Interviewer: The target is the camphor resistance protein CrcB from Hyphomicrobiales, possibly just one domain of it.

Target sequence: MICLTGVRAMAADGLITVRSSYAAKETMERLEAEVKAKGLTVFARVDHTAGAAAVGLRLRPTDLLIFGNAKGGTPLMQAAQTISIDLPLKAMVWQDESGAAWLSYNDPAWLAKRHGLGSDVQPTVDALSGALRALAKAAAGIP

Starting nanobody: EVQLVESGGGLVQAGGSLRLSCVASGITLNSFILAWYRQPPGNERDWVATILGLLGVSADSVKGRFTVSRDNAKNTLYLQMNSLEPEDTATYYCWDDDSNIWGQGTLVTVSS

The two are predicted to dock like this:
Amino acid sequence: MICLTGVRAMAADGLITVRSSYAAKETMERLEAEVKAKGLTVFARVDHTAGAAAVGLRLRPTDLLIFGNAKGGTPLMQAAQTISIDLPLKAMVWQDESGAAWLSYNDPAWLAKRHGLGSDVQPTVDALSGALRALAKAAAGIP
Amino acid sequence: EVQLVESGGGLVQAGGSLRLSCVASGITLNSFILAWYRQPPGNERDWVATILGLLGVSADSVKGRFTVSRDNAKNTLYLQMNSLEPEDTATYYCWDDDSNIWGQGTLVTVSS
Repeated sequence: MICLTGVRAMAADGLITVRSSYAAKETMERLEAEVKAKGLTVFARVDHTAGAAAVGLRLRPTDLLIFGNAKGGTPLMQAAQTISIDLPLKAMVWQDESGAAWLSYNDPAWLAKRHGLGSDVQPTVDALSGALRALAKAAAGIP
Repeated sequence: EVQLVESGGGLVQAGGSLRLSCVASGITLNSFILAWYRQPPGNERDWVATILGLLGVSADSVKGRFTVSRDNAKNTLYLQMNSLEPEDTATYYCWDDDSNIWGQGTLVTVSS
């Protein structure tokens, strides 16, 4: 079976993915609601499936939420301005070929390493990692 | 002078509870991210809990037992510690993201 090669997992260094108990549409609605309820700002939602359809192409459900807080993100950008390409935080909800729904987001520790950030930002990395994990669990219905 | 001062530590028997406070002076504790860390004797400092906006999160080792909260009117960050275990023995520090300042710590000793 080709999925035994692990190719999809290896192609996504620094990507954390969790299985959702809900369909992709509901997972994204839950994520957006939780982000707002926890005092974070939704900056953008990019519905890639709709974008593909608008140009006559078919894409399984693929939806991106860009969210965050300027106070939370600015210290990282002050430490390494280039991390701004990876901020604000973002998470995507997608459906695979079997119909299963997933939620994926960038690992803040991987992002910090990518931009040469070290121990002096570790408390911020810990905070963002914990927040993303909690938001993902709430959206995906994971206890 | 800008500083964070932890209090509420002490000696407690296993299964007990303590509430730690972190009071800021010289600054307002309005950072989006505030955190608690701990340093067990002879070990490195470990993350305990963070409040990020309205979202409180904690390390797996203390999940369900420790709760972080804040009271902006009192300029104070709290850590409620329940069901304490000897492994929770450590000096506890608060940290403010905006200023990148640490408190001086408060010692918690949990006896079996």

Designer: Every structure and effect here comes from computer prediction, with nothing measured in a lab.

Interviewer: Numbering each chain sequentially, should the binder edits L34→V and G53→N go into affinity maturation?

Designer: Yes; they seem to boost predicted binding greatly, and this variant becomes the template, the design to build on. In CDR2, G53 only grazes the target's K38, whereas N53 hydrogen-bonds to the backbone of K38 and G39. Position 34, in CDR1, makes no steady contact either way. The binder's I33 and L52 also gain contacts with target T124 and L128, respectively, while its N30 and D97 lose hydrogen bonds. The asparagine's amide plausibly anchors CDR2, but I can't divide the credit between the edits.

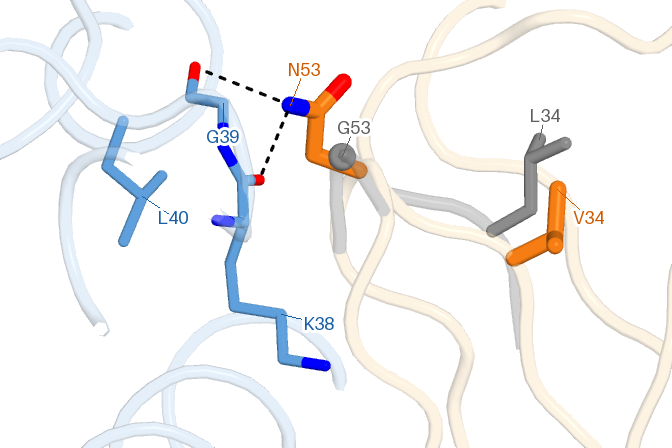
G53→N and L34→V near target K38, G39 and L40, with old side chains in gray, new ones in orange and target residues in blue. The close-ups each come from a single predicted structure, whose polar contacts are dashed; some don't hold up in repeat predictions, and the text doesn't count them.

Interviewer: How does a variant with L55→Q and D97→E bind compared with the template?

Designer: Much more weakly, the prediction says, so neither edit stays. L55, in CDR2, rests against target K38, A131 and A134. Glutamine hydrogen-bonds to K38 and the A37 backbone but leaves both alanines. In CDR3, D97 only skims target K71, P75 and T124, while glutamate settles against P75. The new polar bonds may be poor compensation for lost nonpolar contact, though either edit could be responsible.

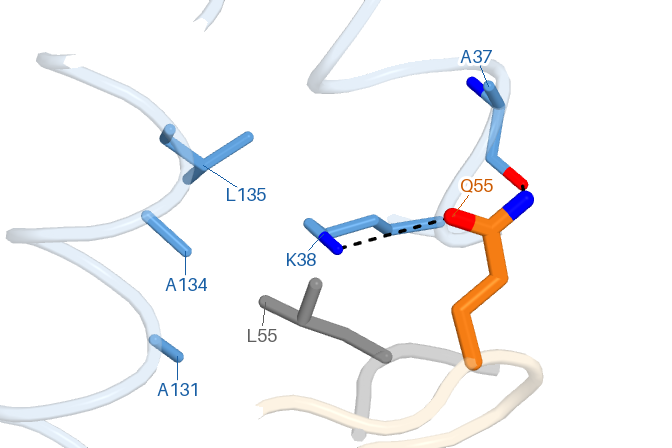
L55→Q with target A37, K38, A131, A134 and L135.

Interviewer: Will the target be bound less tightly after L54→Y and D97→W?

Designer: Yes, far less tightly in the prediction, and the template stands. L54, in CDR2, lies against target K38, and D97 sits at the edge of contact. With both replaced, the binder has no reliable placement, so I have no new contacts to read. The larger aromatic rings may crowd the interface, but that is a guess.

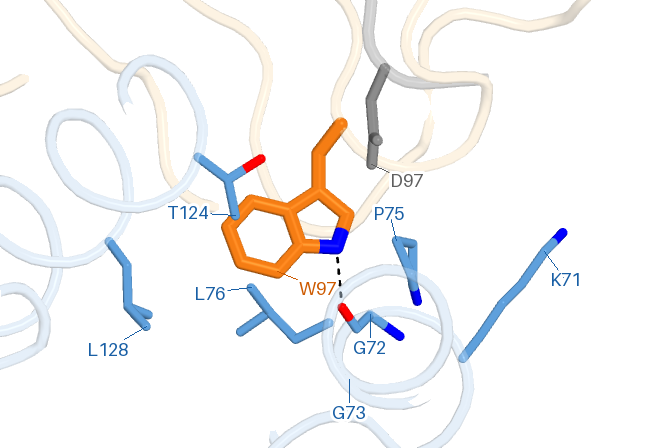
D97→W with target K71, G72, G73, P75, L76, T124 and L128.

Interviewer: Should L52→I and N53→D be carried forward?

Designer: No; they seem to undermine predicted binding severely. In the template, CDR2's L52 nestles against target A127 and L128, and N53 bonds to the K38 and G39 backbone. The variant's position on the target is uncertain. Isoleucine branches closer to the backbone, and aspartate lacks asparagine's hydrogen-bond donor, so either could spoil the local fit.

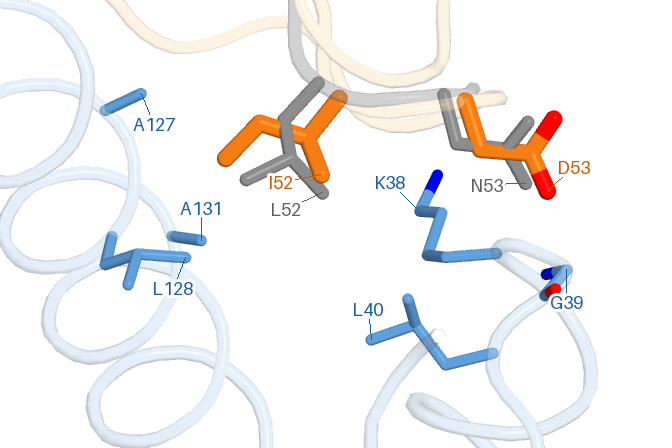
L52→I and N53→D with target K38, G39, L40, A127, L128 and A131.

Interviewer: Describe how the variant with I33→V and T50→I compares with the template.

Designer: It is predicted to bind much more weakly, and is set aside. I33, in CDR1, spans target T124 and A127, but the shorter valine reaches only A127. In CDR2, T50 touches A127, and isoleucine adds D126. Losing reach at 33 could hurt, as could pressing a nonpolar group against a charged aspartate.

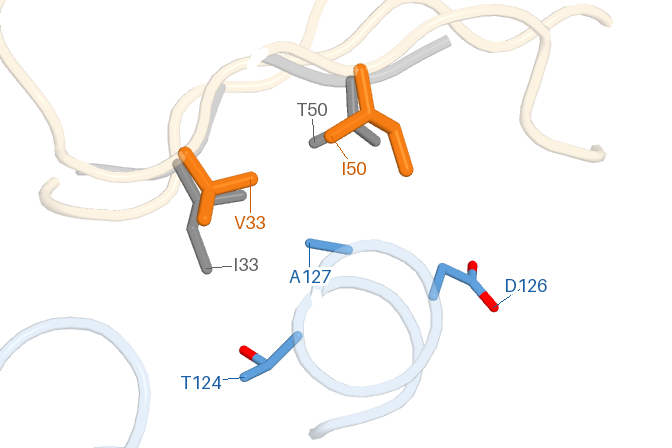
I33→V and T50→I with target T124, D126 and A127.

Interviewer: Do you expect a looser hold after F32→V and S58→Y?

Designer: Yes, a much looser one, so both are dropped. The F32 ring, in CDR1, covers target L40, N69, K71 and G72, while valine keeps only N69 and K71. The binder's L52 also leaves A127 and L128 for L40. In CDR2, S58 brushes target R133, and tyrosine finds no lasting partner. I suspect the missing ring, though this pair can't establish that.

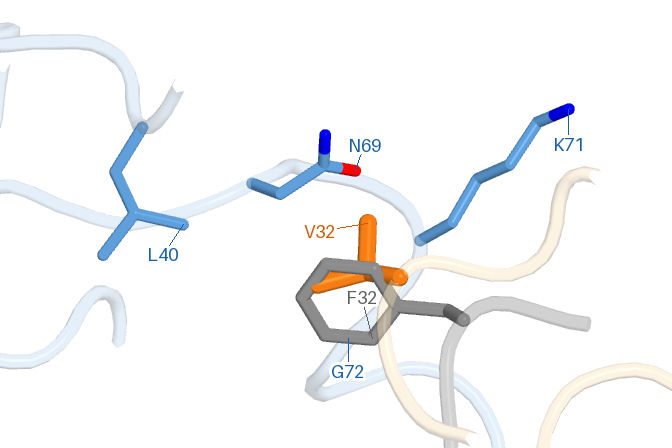
F32→V with target L40, N69, K71 and G72.

Interviewer: Should V57→L go into the maturation round?

Designer: No; on its own it causes a large drop in predicted binding. V57, in CDR2, sits against target G130, where the lack of a side chain lets the binder come close to the helix. Leucine keeps that contact and adds A131, so the contacts don't explain the loss. Perhaps the space suits only a compact residue.

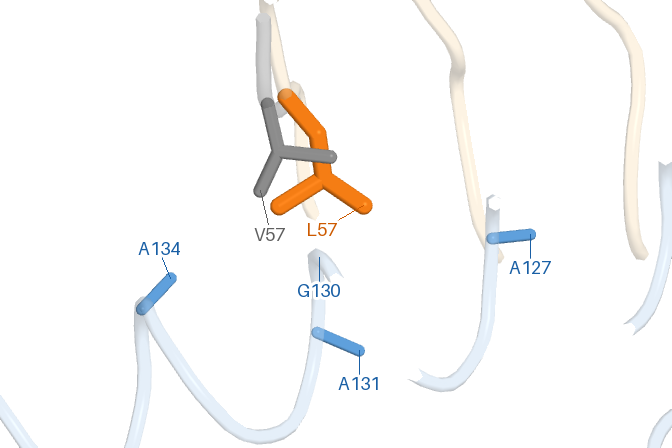
V57→L with target A127, G130, A131 and A134.

Interviewer: How does the variant with L55→F and D97→N compare?

Designer: Its modelled binding is far weaker, and the template is unchanged. Phenylalanine keeps leucine's contacts with target K38 and A131 but loses A134. N97 hydrogen-bonds to target T124, which D97 only skims, while the binder's I33 and L52 lose T124 and L128. A flat ring may fit this patch less well than leucine, but the effects of the two edits are entangled.

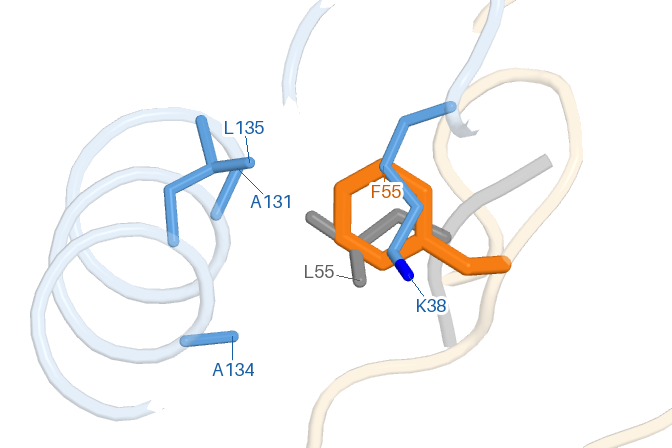
L55→F with target K38, A131, A134 and L135.

Interviewer: Will N53→G with D97→H leave the target less tightly bound?

Designer: Yes, the prediction is plainly weaker, so N53 and D97 remain. Going back to glycine removes the hydrogen bonds to the target's K38 and G39 backbone. Histidine lies against P75, where aspartate hardly reaches, and the binder's F32 and I33 lose G72 and T124. That fits a useful role for N53, though histidine may share the blame.

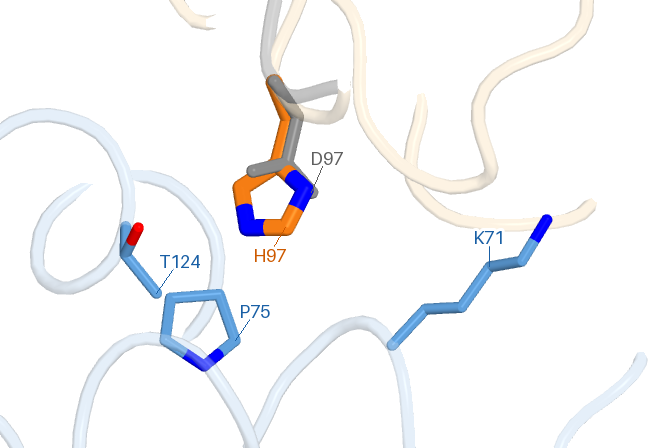
D97→H with target K71, P75 and T124.

Interviewer: Are T50→V and S58→E worth taking forward?

Designer: No; they seem to reduce predicted binding. Valine touches target A127 just as threonine does. Glutamate loses serine's faint contact with target R133 and forms no steady salt bridge, despite the opposite charges. The contacts say little about why this is worse, though losing the threonine hydroxyl or adding an unpaired charge could matter.

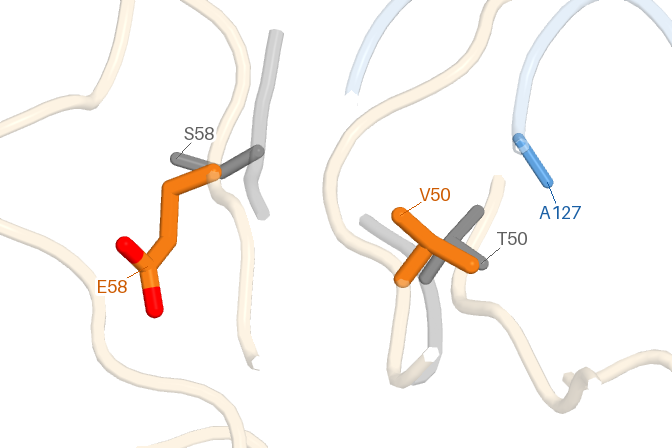
T50→V and S58→E with target A127.

Interviewer: Describe how the L55→N variant binds relative to the template.

Designer: Far more weakly, by prediction, and it is discarded. L55 covers target K38, A131 and A134, whereas with asparagine no dependable binding arrangement emerges. This edit stands alone, so position 55 itself matters. Asparagine is close to leucine in size but polar, which suggests the alanines and the lysine's hydrocarbon stem favor a nonpolar partner.

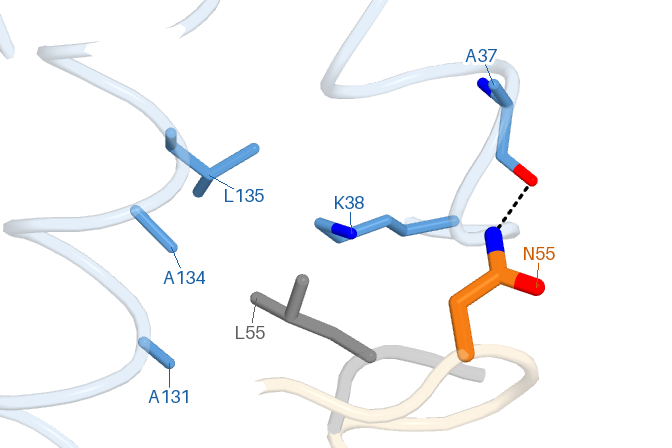
L55→N with target A37, K38, A131, A134 and L135.

Interviewer: Will the target be bound less tightly after D97→Q?

Designer: No, it is predicted to be bound more tightly, and this variant becomes the template. Where aspartate makes only glancing contacts, glutamine hydrogen-bonds to the backbone of target K71. Its extra length and neutral amide probably let it reach that partner. Glutamate, tryptophan, asparagine and histidine each appear here only alongside another edit, so their own effects remain unknown.

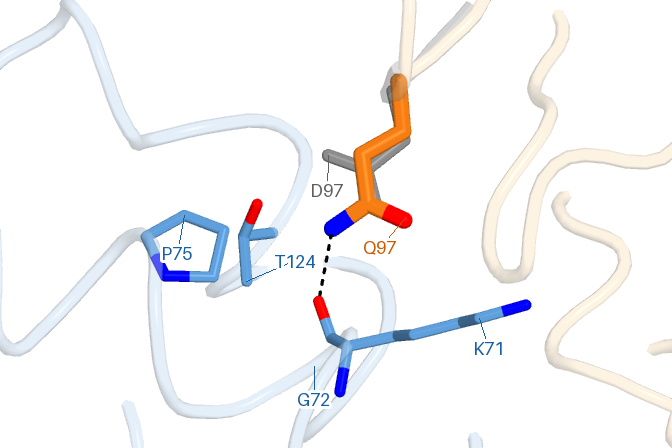
D97→Q with target K71, G72, P75 and T124.

Interviewer: Should L55→P join it?

Designer: No; predicted binding falls sharply, and the binder can't be placed with confidence. Proline is largely nonpolar, but it lacks leucine's reach toward target K38, A131 and A134, and it restricts the backbone. Taken with the glutamine, phenylalanine and asparagine variants, this suggests that shape matters here as well as hydrophobicity.

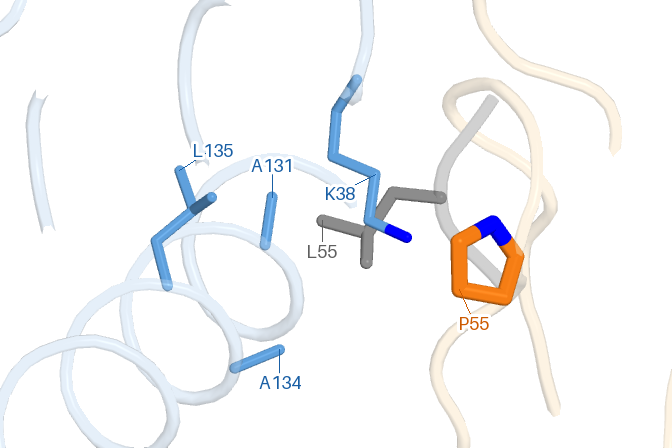
L55→P, laid onto the template's pose, with target K38, A131, A134 and L135.

Interviewer: How does a variant with I33→S and V57→L bind compared with the template?

Designer: Much more weakly in the prediction, so both are left out. I33 normally meets target T124 and A127, and V57 meets G130, but this variant has no trustworthy pose. V57→L is already costly alone on the previous template. A small polar serine may further strip nonpolar contact, but its share is unclear.

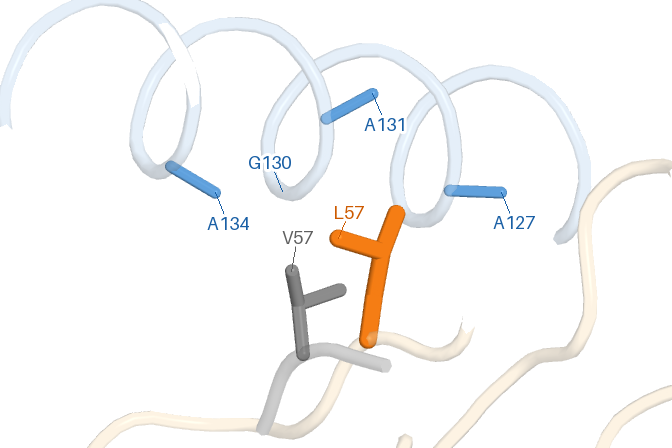
V57→L with target A127, G130, A131 and A134.

Interviewer: Is the hold expected to weaken after F32→R and L54→F?

Designer: Yes, greatly, and the template stays. Arginine keeps no steady contact where F32 covers target L40, N69, K71 and G72, and the binder's I33 loses T124 and A127. F54 still lies against target K38 and adds a backbone-to-backbone hydrogen bond with it. That points toward the arginine, whose charge may be unwelcome near K71, though it isn't isolated.

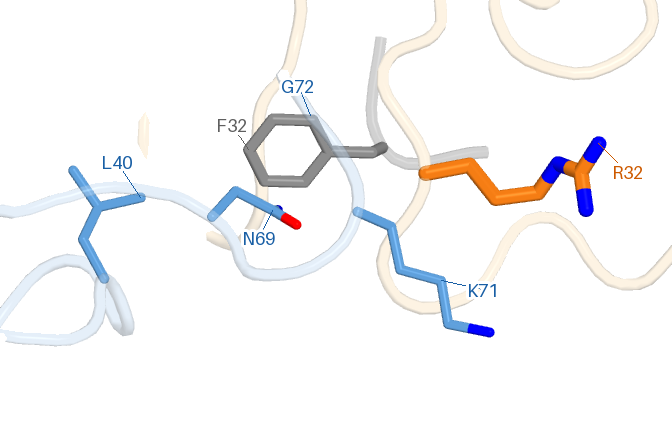
F32→R with target L40, N69, K71 and G72.

Interviewer: Should S58→A go into affinity maturation?

Designer: It's optional; predicted binding seems about the same, so the template keeps serine. In this template, S58 hydrogen-bonds to target R133 through its own backbone, and alanine does likewise. The serine hydroxyl therefore appears dispensable.

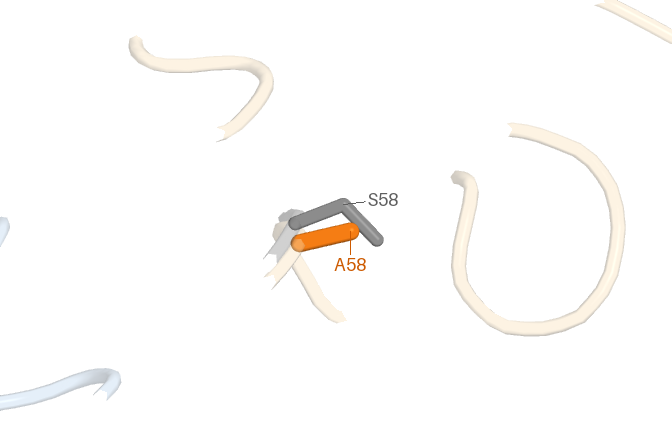
S58→A, with no target residue close enough to be drawn.

Interviewer: Describe how the F32→G variant binds against the template.

Designer: Its predicted binding is far weaker, so F32 stays. Glycine gives up the ring's contacts with target L40, N69 and G72, and only brushes K71. The binder's I33 shifts from T124 to G72, and L52 leaves A127 and L128 for L40. Along with the valine and arginine variants, this suggests the ring both fills its site and keeps its neighbors in position.

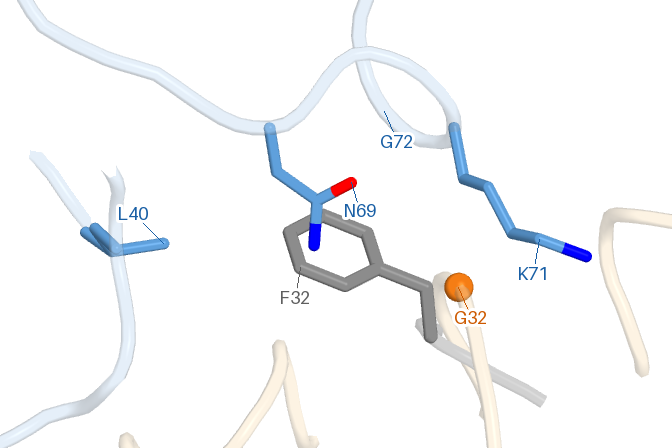
F32→G with target L40, N69, K71 and G72.

Interviewer: Which design comes out best overall?

Designer: The one carrying L34→V, G53→N and D97→Q. It is predicted to bind far better than the starting nanobody, with a confidently modelled interface.

Final sequence: EVQLVESGGGLVQAGGSLRLSCVASGITLNSFIVAWYRQPPGNERDWVATILNLLGVSADSVKGRFTVSRDNAKNTLYLQMNSLEPEDTATYYCWDQDSNIWGQGTLVTVSS

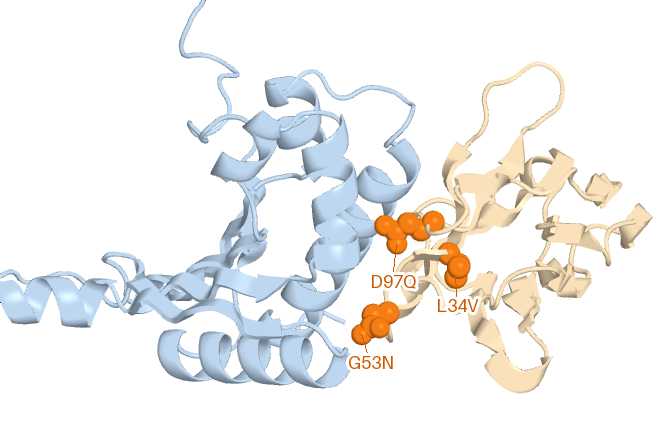
The whole final complex, with the target in pale blue, the binder in pale orange and side chains that differ from the start as orange spheres.

Interviewer: What does this target want from a binder?

Designer: The predictions favor closely fitted nonpolar side chains. That means the binder's F32 ring over target L40, N69, K71 and G72, L55 across K38, A131 and A134, and a compact V57 against G130. Single edits support each of these. They also favor keeping I33, T50 and L52 around target A127, and L54 against K38, though that evidence comes from paired edits.

At the edges, they favor neutral amides that reach the target's backbone: Q97 to K71, and N53 to K38 and G39, the latter introduced together with V34. Position 58 accepts serine or alanine. The binder's Y37, W47, W95 and W102 cover target P123 and D126, but are never varied.

The predictions argue against removing the ring at 32, putting polar residues or proline at 55, and enlarging 57 to leucine. An added contact or hydrogen bond is no guarantee of better predicted binding, especially when existing nonpolar contacts are lost with it.